# Side-chain replacements in a minibinder against a fibronectin type-III domain-containing protein

The site considered here mixes aromatic rings and prolines with charged side chains and exposed backbone, spread over strands, loops and short helical segments. A binder must cover the nonpolar surface without leaving buried polar groups unpaired. The target is a fibronectin type-III domain-containing protein from Plakobranchidae, possibly a single domain of it, and the binder has 63 residues.

Target sequence: MSHKYLTYAGCPENEEIERPRNYVEMISGIDTWAMYGIRISATDPDNHGSLSVNLGSPVVLRVAVQVMRDPQKAPQCIFAYCWTNIKTEDNPCGIWKEIFLPFIPCESSTVHGDENILQYIYQGYVMPINSSTYRVTFLLKWNHLMVWLNDFRDDGFVNVL

Starting binder: MATFMYKGRPLEEYSEKELDGILAFHRQQLAEMDEGADAHDRDQLQRFIERLEAARERARARQ

The predicted pose of the binder on its target:
């Protein structure tokens, strides 16, 4: 049984906020690369590292999506989002919130040495208002499929100094 | 609303012509979404396009 919805602590004005964890459960254990030819790859930050920025600088929220070449997986058919608890002017309590990541056309490329594998970049930004360590995770949506980076197991970290 | 950024630059730093180019791709993306498309995805893309259009109008006014 999966755990209940993700919650956060430390904001007294808010009820618990849930990410859609049940979507992750529905696709957990599915090899989306083998079945659909699509996956989230390394991002900034990735699931095993952290990104450090100074307060007053924007945080770059970037996801890389790898696809097997297919007209049905063109960049315009794919939507990407970041979920994060970064405190911003419009989210001062740092509840988990969705950030839309638009496709960045100039940064598409083939994956090294393989003309049949393309990499697309989806990227957005937030302006933190407090120094702290925050968490990020990434969601890709394609053809009613939802894919969370690393099956929702490990968030990336953003250290705002 | 706080300053919106695209490719590491505030939208206010883009010229009208540059914004036209950015808009062309995303408007085509929106136009390709059919009736079965996820309503949330459509809404988010529409809001992003509206933000670009507003920046384009401001760029025109600065000339």
């Amino acid at each position: 049984m999966s755990h209940k919805y993700l919650t956060y602590a430390g904001c007294p004005e808010n009820e618990e906020i849930e990410r859609p964890r049940n979507y992750v459960e529905m696709i957990s254990g599915i090899d989306t690369w083998a079945m659909y030819g699509i996956r989230i790859s390394a991002t900034d930050p990735d699931n095993h590292g952290s990104l450090s920025v100074n307060l007053g600088s924007p945080v770059v929220l970037r996801v890389a999506v790898q696809v097997m070449r297919d007209p049905q997986k063109a960049p315009q058919c794919i939507f990407a989002y970041c979920w994060t608890n970064i405190k911003t002017e419009d989210n001062p309590c740092g509840i988990w919130k969705e950030i839309f990541l638009p496709f960045i056309p100039c940064e598409s490329s083939t994956v090294h040495g393989d003309e049949n594998i393309l990499q697309y970049i989806y990227q957005g930004y937030v302006m933190p208002i407090n120094s702290s360590t925050y968490r990020v995770t990434f969601l890709l949506k394609w053809n009613h499929l939802m894919v969370w980076l690393n099956d929702f197991r490990d968030d990336g970290f953003v250290n705002v100094l | 609303m706080a300053t919106f950024m695209y490719k590491g630059r505030p939208l206010e730093e883009y010229s009208e012509k540059e914004l036209d180019g950015i808009l062309a791709f995303h408007r085509q993306q929106l136009a390709e979404m059919d009736e079965g498309a996820d309503a949330h995805d459509r809404d988010q893309l529409q809001r992003f396009i509206e933000r670009l259009e507003a920046a384009r109008e401001r760029a025109r006014a600065r000339q």

All structures and effects on binding reported here come from computation, not experiment.

Initially, the binder's N-terminal loop lies against target P58, I104, C106 and Y125. Helix 1 meets target Q76, F79 and F103, while helix 2 covers target F79, Y81 and F100 and reaches the charges of target E98 and K141. Each step modifies the working design, the best so far. Replacements always refer to the binder.

## 1. F4->D/Q44->A

F4->D/Q44->A, compared with the starting binder, is predicted to enhance affinity. Loop position 4 makes no persistent target contact with either side chain. In helix 2, A44 rests against target Y81 and F100 as the glutamine did, so a methyl group appears sufficient beside these rings. The contacts do not explain the gain. Both replacements enter the working design.

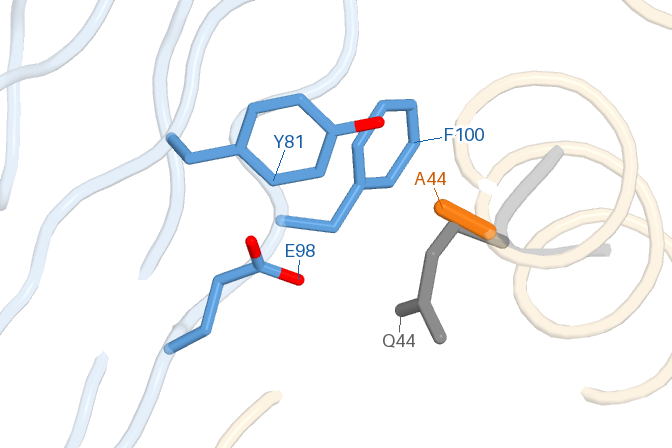
Q44->A beside target Y81, E98 and F100, with the old side chain gray, the new one orange and target residues blue. Each close-up shows one of several predicted models, with close polar atoms joined by dashes; the text counts only contacts that most of the models share.

## 2. A2->W/H26->F

The A2->W/H26->F variant's affinity is estimated to be higher than that of the working design. In the loop, A2 only grazes target Y125 and V126, whereas the broad indole of W2 covers both, along with target P58 and M127. In helix 1, F26 settles against target P102, which histidine hardly reached. Added nonpolar contact plausibly helps, although neither replacement is isolated. Both are carried forward.

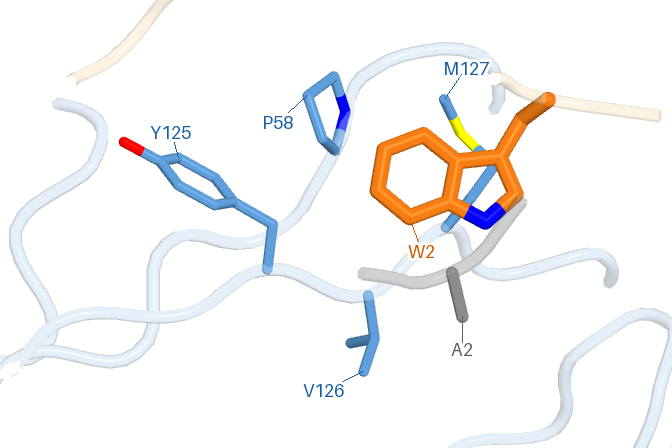
A2->W with target P58, Y125, V126 and M127, the old binder superposed on the new pose.

## 3. Q29->E/A44->K

For Q29->E/A44->K, the modelled interface binds worse. Q29 in helix 1 hydrogen-bonds to the backbone of target Q76. Glutamate, which lacks the amide donor, loses that bond, and binder E32 also loses its bond to target Q76. K44 keeps the aromatic contacts and adds a salt bridge to target E98, apparently too little compensation. Neither replacement is kept.

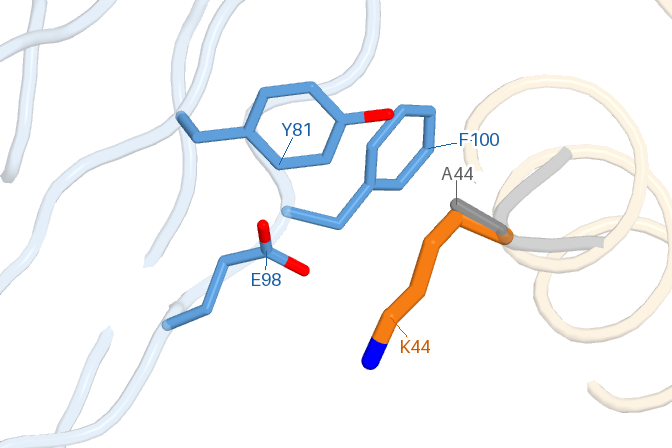
A44->K with target Y81, E98 and F100, the old binder superposed on the new pose.

## 4. M1->H/D41->F

The computation for M1->H/D41->F gives much weaker binding, and the variant cannot be placed reliably. M1 has no lasting target contact, but D41 in helix 2 lies against target F79, hydrogen-bonds to target Y81 and forms a salt bridge with target K141. A phenyl ring can supply neither polar interaction, making it the likelier cause. The pair is discarded.

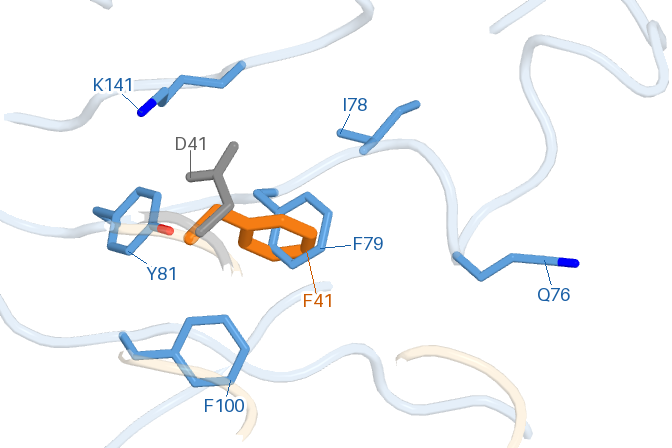
D41->F overlaid on the earlier pose, near target F79, Y81, F100 and K141.

## 5. Q29->T/D41->E

Q29->T/D41->E is predicted to reduce affinity greatly relative to the working design, which stays in place. No dependable binding geometry emerges. Threonine is short and branched and may not reach the target Q76 backbone. Glutamate keeps the charge that pairs with target K141 but adds a methylene. Their contributions cannot be separated here.

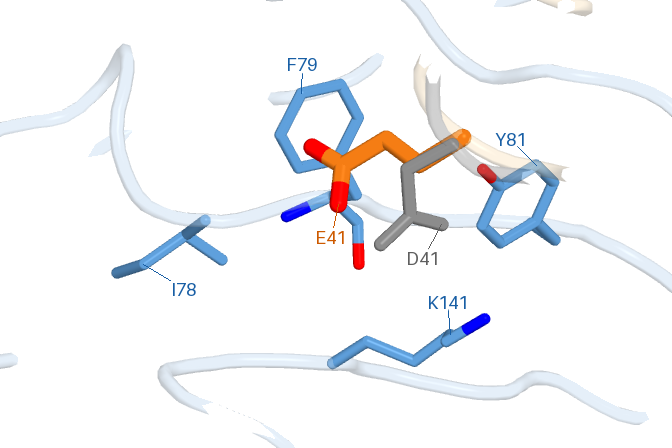
D41->E overlaid on the earlier pose, near target I78, F79, Y81 and K141.

## 6. D38->L/L45->M

The affinity of D38->L/L45->M is estimated to be far below that of the working design. Loop residue 38 trades its salt bridge with target K141 for packing against target H144. In helix 2, M45 still touches target F100 but loses target F79, suggesting that branched leucine fits between these rings better than flexible methionine. Binder Y6 also leaves target P102. Despite added packing by binder F25 and E32, the variant is not kept.

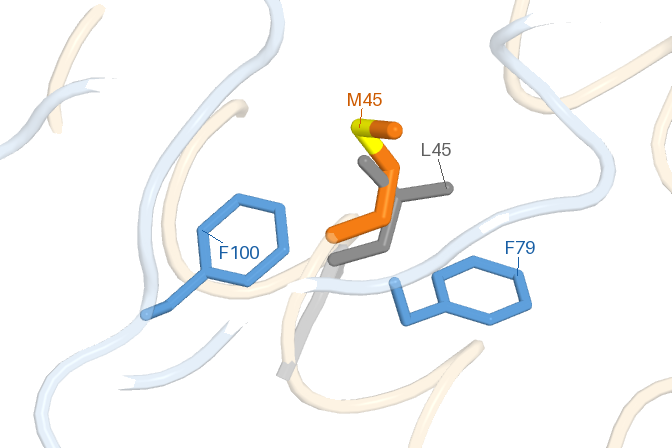
L45->M with target F79 and F100.

## 7. M5->Q/G8->A

With M5->Q/G8->A, the interface is expected to bind much worse, and its geometry is uncertain. In the working design's loop, M5 lies on target P58 and Y125, and the G8 backbone hydrogen-bonds to that tyrosine. Glutamine brings a polar amide to a nonpolar patch, while alanine may crowd the site or disfavor a backbone conformation open to glycine. Both are dropped.

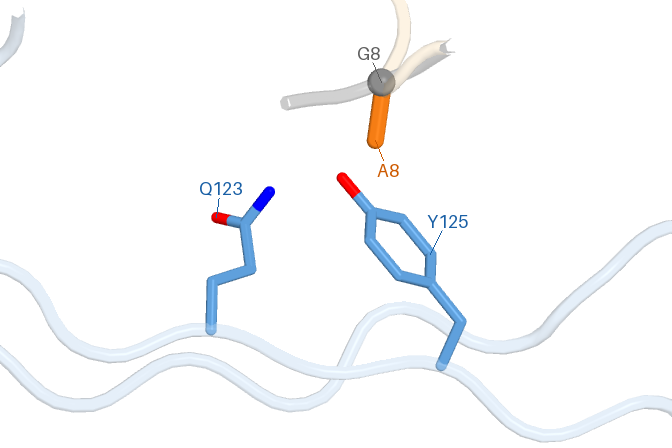
G8->A overlaid on the earlier pose, near target Q123 and Y125.

## 8. Y6->M/Q29->N

For Y6->M/Q29->N, much weaker binding is computed, with no trustworthy placement. Loop residue Y6 normally contacts target P102 and I104 and hydrogen-bonds to the backbone of target F103; methionine has neither its ring nor its hydroxyl. Asparagine retains the amide of Q29 but may fall short of target Q76. Bonds to the target backbone could thus be lost at both positions. The working design is unchanged.

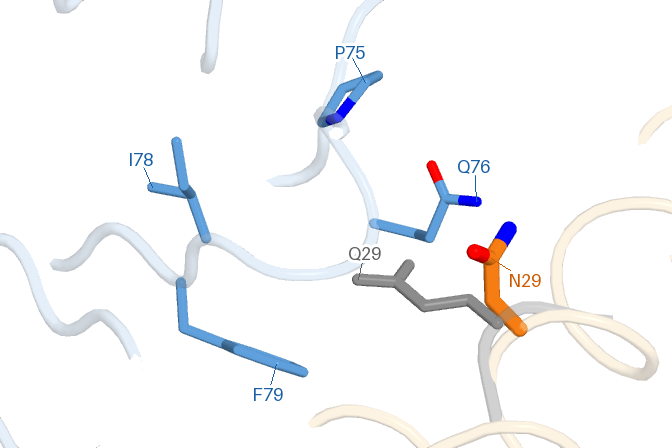
Q29->N overlaid on the earlier pose, near target P75, Q76, I78 and F79.

## 9. M1->K/D41->R

M1->K/D41->R, compared with the working design, is predicted to reduce affinity sharply and is rejected. The new complex is too uncertain for its contacts to be read. In the earlier geometry, arginine would put a bulky positive group beside target K141, probably turning attraction into repulsion. Position 1 has no stable contact to lose.

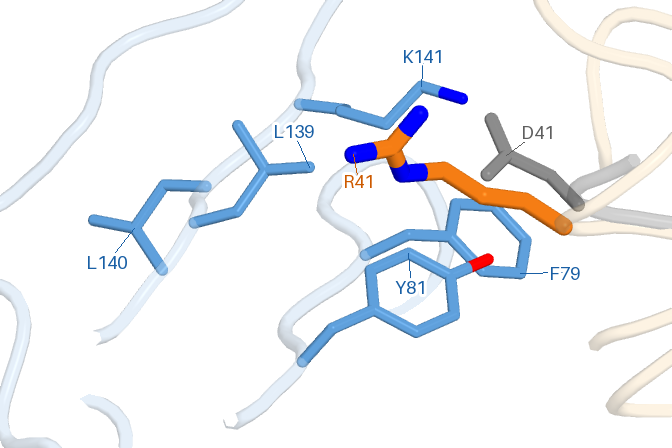
D41->R overlaid on the earlier pose, near target F79, Y81 and K141.

## 10. W2->A/A44->Q

The W2->A/A44->Q variant's affinity is estimated to be close to that of the working design, which is retained. Both replacements restore starting residues. Q44 contacts target Y81 and F100 just as alanine does. A2 gives up the tryptophan's broad packing, but binder T3 gains packing and a backbone-to-backbone hydrogen bond with target Y125, and binder M1 reaches target D90. These new loop contacts may compensate for the missing indole.

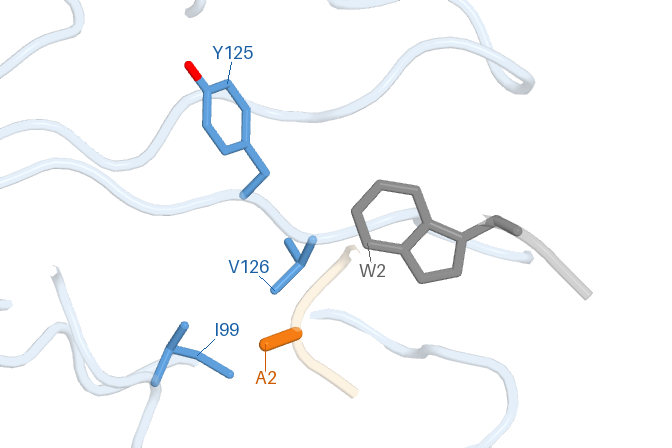
W2->A with target I99, Y125 and V126, the old binder superposed on the new pose.

## 11. M1->Y/M5->I

For M1->Y/M5->I, the modelled interface binds worse. Y1, like methionine, finds no lasting partner. I5 still meets target P58 and Y125, but binder W2 loses its contact with that tyrosine. Branching close to the backbone may disturb how the loop shares this patch, though the replacement is not tested alone. Neither change is adopted.

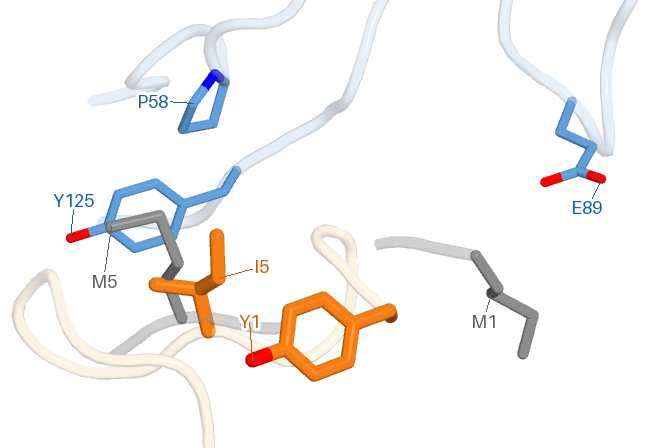
M5->I and M1->Y with target P58, E89 and Y125.

## 12. Q29->L/D41->N

The computed result for Q29->L/D41->N is far weaker binding, in a different pose. L29 now lies against target W83 and W96, and N41 against target W83 and E98. The leucine side chain cannot hydrogen-bond to target Q76, and neutral asparagine cannot form a salt bridge with target K141. The original polar interactions may therefore help position the binder. The variant is set aside.

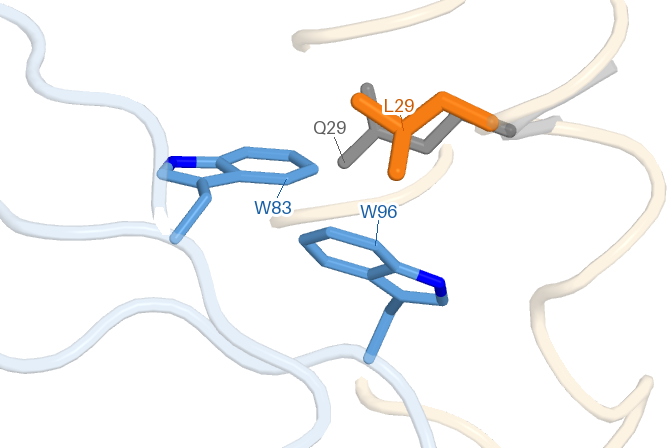
Q29->L with target W83 and W96, the old binder superposed on the new pose.

## 13. F25->H/H40->F

F25->H/H40->F is predicted to preserve the working design's affinity. In helix 1, H25 keeps the contact with target F103. In helix 2, F40 stays against target Y81 and E98 but lacks histidine's hydrogen bond to the latter. Either flat ring seems adequate at these positions, unless opposing effects cancel. The pair is not carried forward.

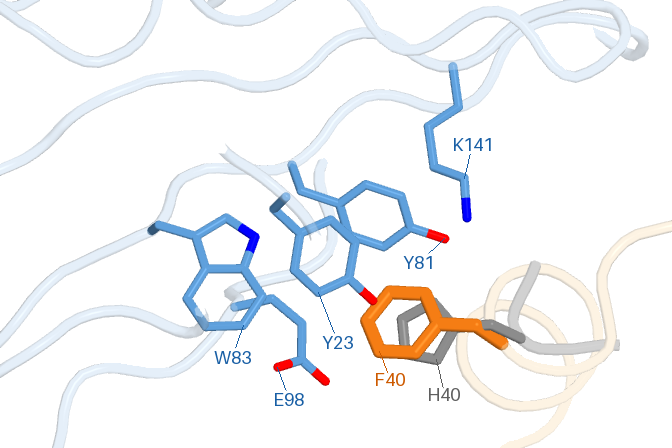
H40->F with target Y23, Y81, W83, E98 and K141.

## 14. Y6->G/A44->I

The estimated affinity of Y6->G/A44->I is much lower than that of the working design, and no reliable complex is obtained. Glycine removes the ring that covers target P102 and I104 and probably loosens the loop. Isoleucine may also fit awkwardly against target Y81 and F100, although size alone is an unlikely cause, since glutamine fits there. Both are discarded.

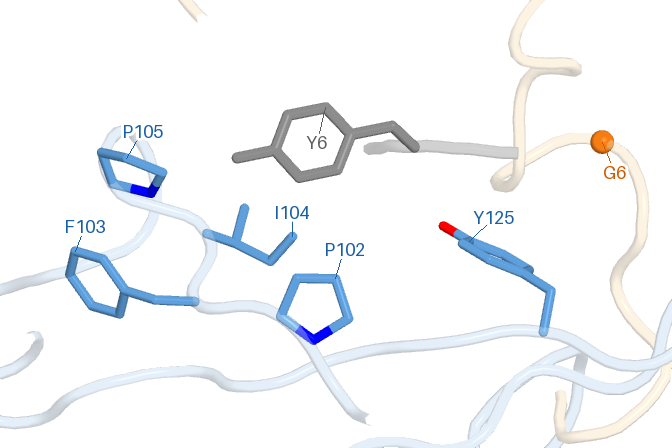
Y6->G overlaid on the earlier pose, near target P102, F103, I104, P105 and Y125.

## 15. F26->Y/D41->E

With F26->Y/D41->E, the interface is predicted to bind about as well as before, and the working design stands. E41 preserves the hydrogen bond to target Y81 and the salt bridge to target K141, although binder D38 loses its own bridge. Y26 remains on target P102 and gains a bond to the target F103 backbone, while binder Y6 loses these same interactions. Gains and losses may balance. Glutamate's acceptability here points toward Q29->T as the larger problem in step 5.

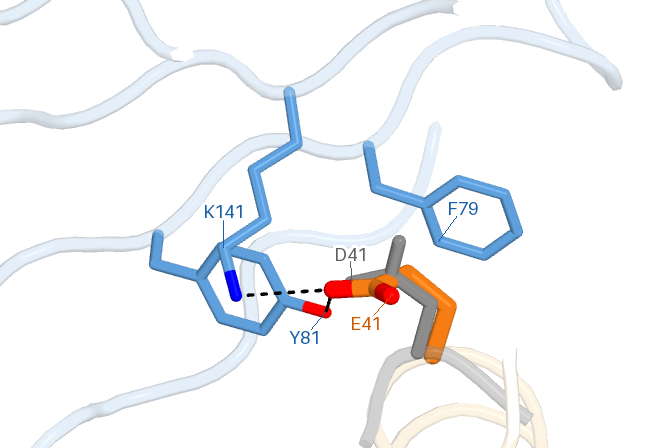
D41->E with target F79, Y81 and K141.

## 16. M1->R/G8->F

For M1->R/G8->F, the computation yields much weaker binding and leaves the binder's position unresolved. G8 brings its backbone close to target Y125, an approach that a benzyl side chain could obstruct. Together with step 7, this suggests a need for glycine, although both variants carry a second replacement. Neither change is retained.

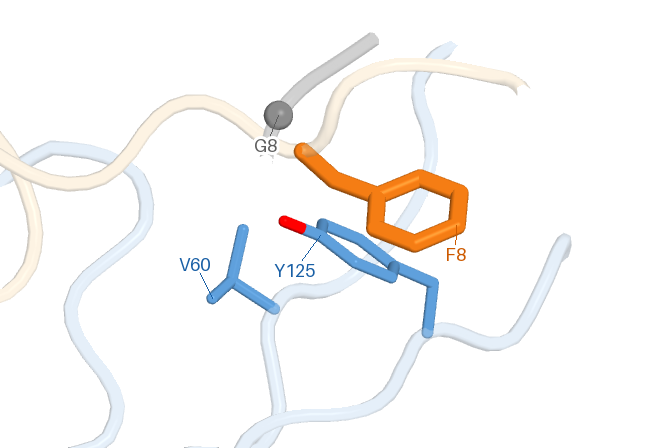
G8->F overlaid on the earlier pose, near target V60 and Y125.

## 17. M5->T/F26->I

M5->T/F26->I, compared with the working design, is predicted to reduce affinity greatly. T5 keeps target Y125 but loses target P58, and I26 has no persistent contact where phenylalanine met target P102. Both shorter, branched side chains appear unable to reach their prolines, and new packing of binder F25 against target P105 does not offset the loss. The pair is rejected.

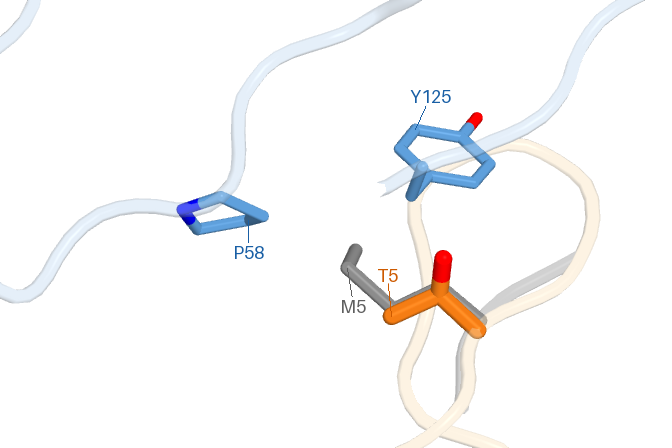
M5->T with target P58 and Y125.

## 18. E32->F/D41->R

The E32->F/D41->R variant's affinity is estimated to be far lower than that of the working design, with no well-defined binding mode. Phenylalanine cannot reproduce the hydrogen bond from E32 in helix 1 to target Q76, and arginine again reverses the charge facing target K141. Because step 9 fares similarly with E32 intact, the cost of E32->F remains unknown. Neither is kept.

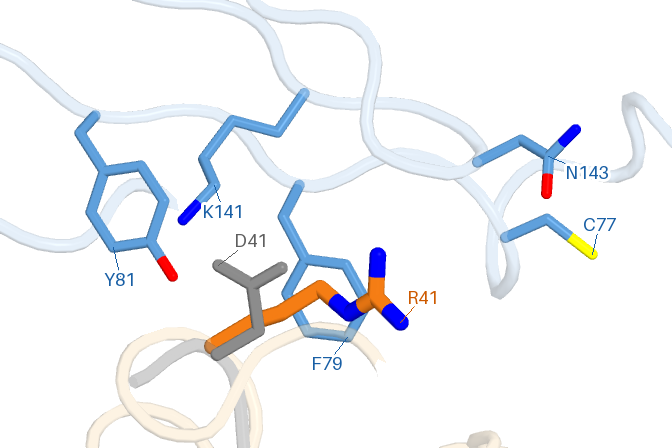
D41->R overlaid on the earlier pose, near target F79, Y81, K141 and N143.

## Final design and interface preferences

The best design is that of step 2, carrying A2->W/F4->D/H26->F/Q44->A. It is predicted to bind far better than the starting binder, and its interface is modelled with confidence.

Final binder: MWTDMYKGRPLEEYSEKELDGILAFFRQQLAEMDEGADAHDRDALQRFIERLEAARERARARQ

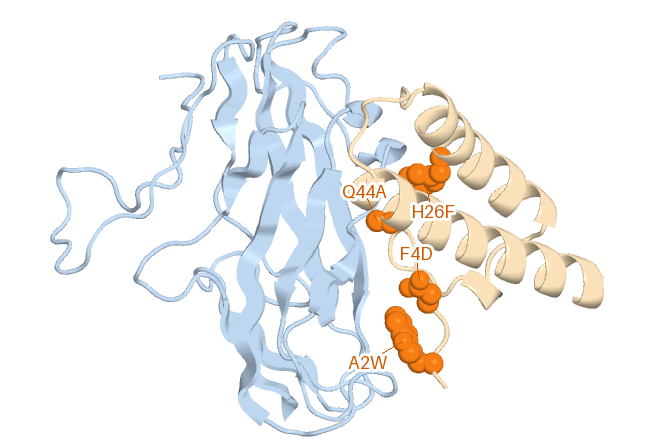
The final complex, with the target pale blue, the binder pale orange and side chains that differ from the start as orange spheres.

The predictions favor nonpolar coverage of the target's rings, positioned by specific polar interactions. Because replacements come in pairs, individual preferences are inferences.

In the binder's loop, they favor unbranched methionine at 5 against target P58 and Y125, tyrosine at 6 along target P102 to I104, and glycine at 8. In helix 1, they favor an aromatic ring at 26 over target P102 and glutamine at 29 reaching the target Q76 backbone. Further along, they favor an acid at 41 for target Y81 and K141, together with the pairing of aspartate at 38 and leucine at 45, which spans target F79 and F100.

Binder positions 2, 25, 40 and 44 appear more permissive in the combinations tried. The changes to avoid, on these predictions, are removing or reversing the charge at 41, shortening or removing the amide at 29, stripping the ring from 6, adding a side chain at 8, and placing β-branched residues at 5 or 26.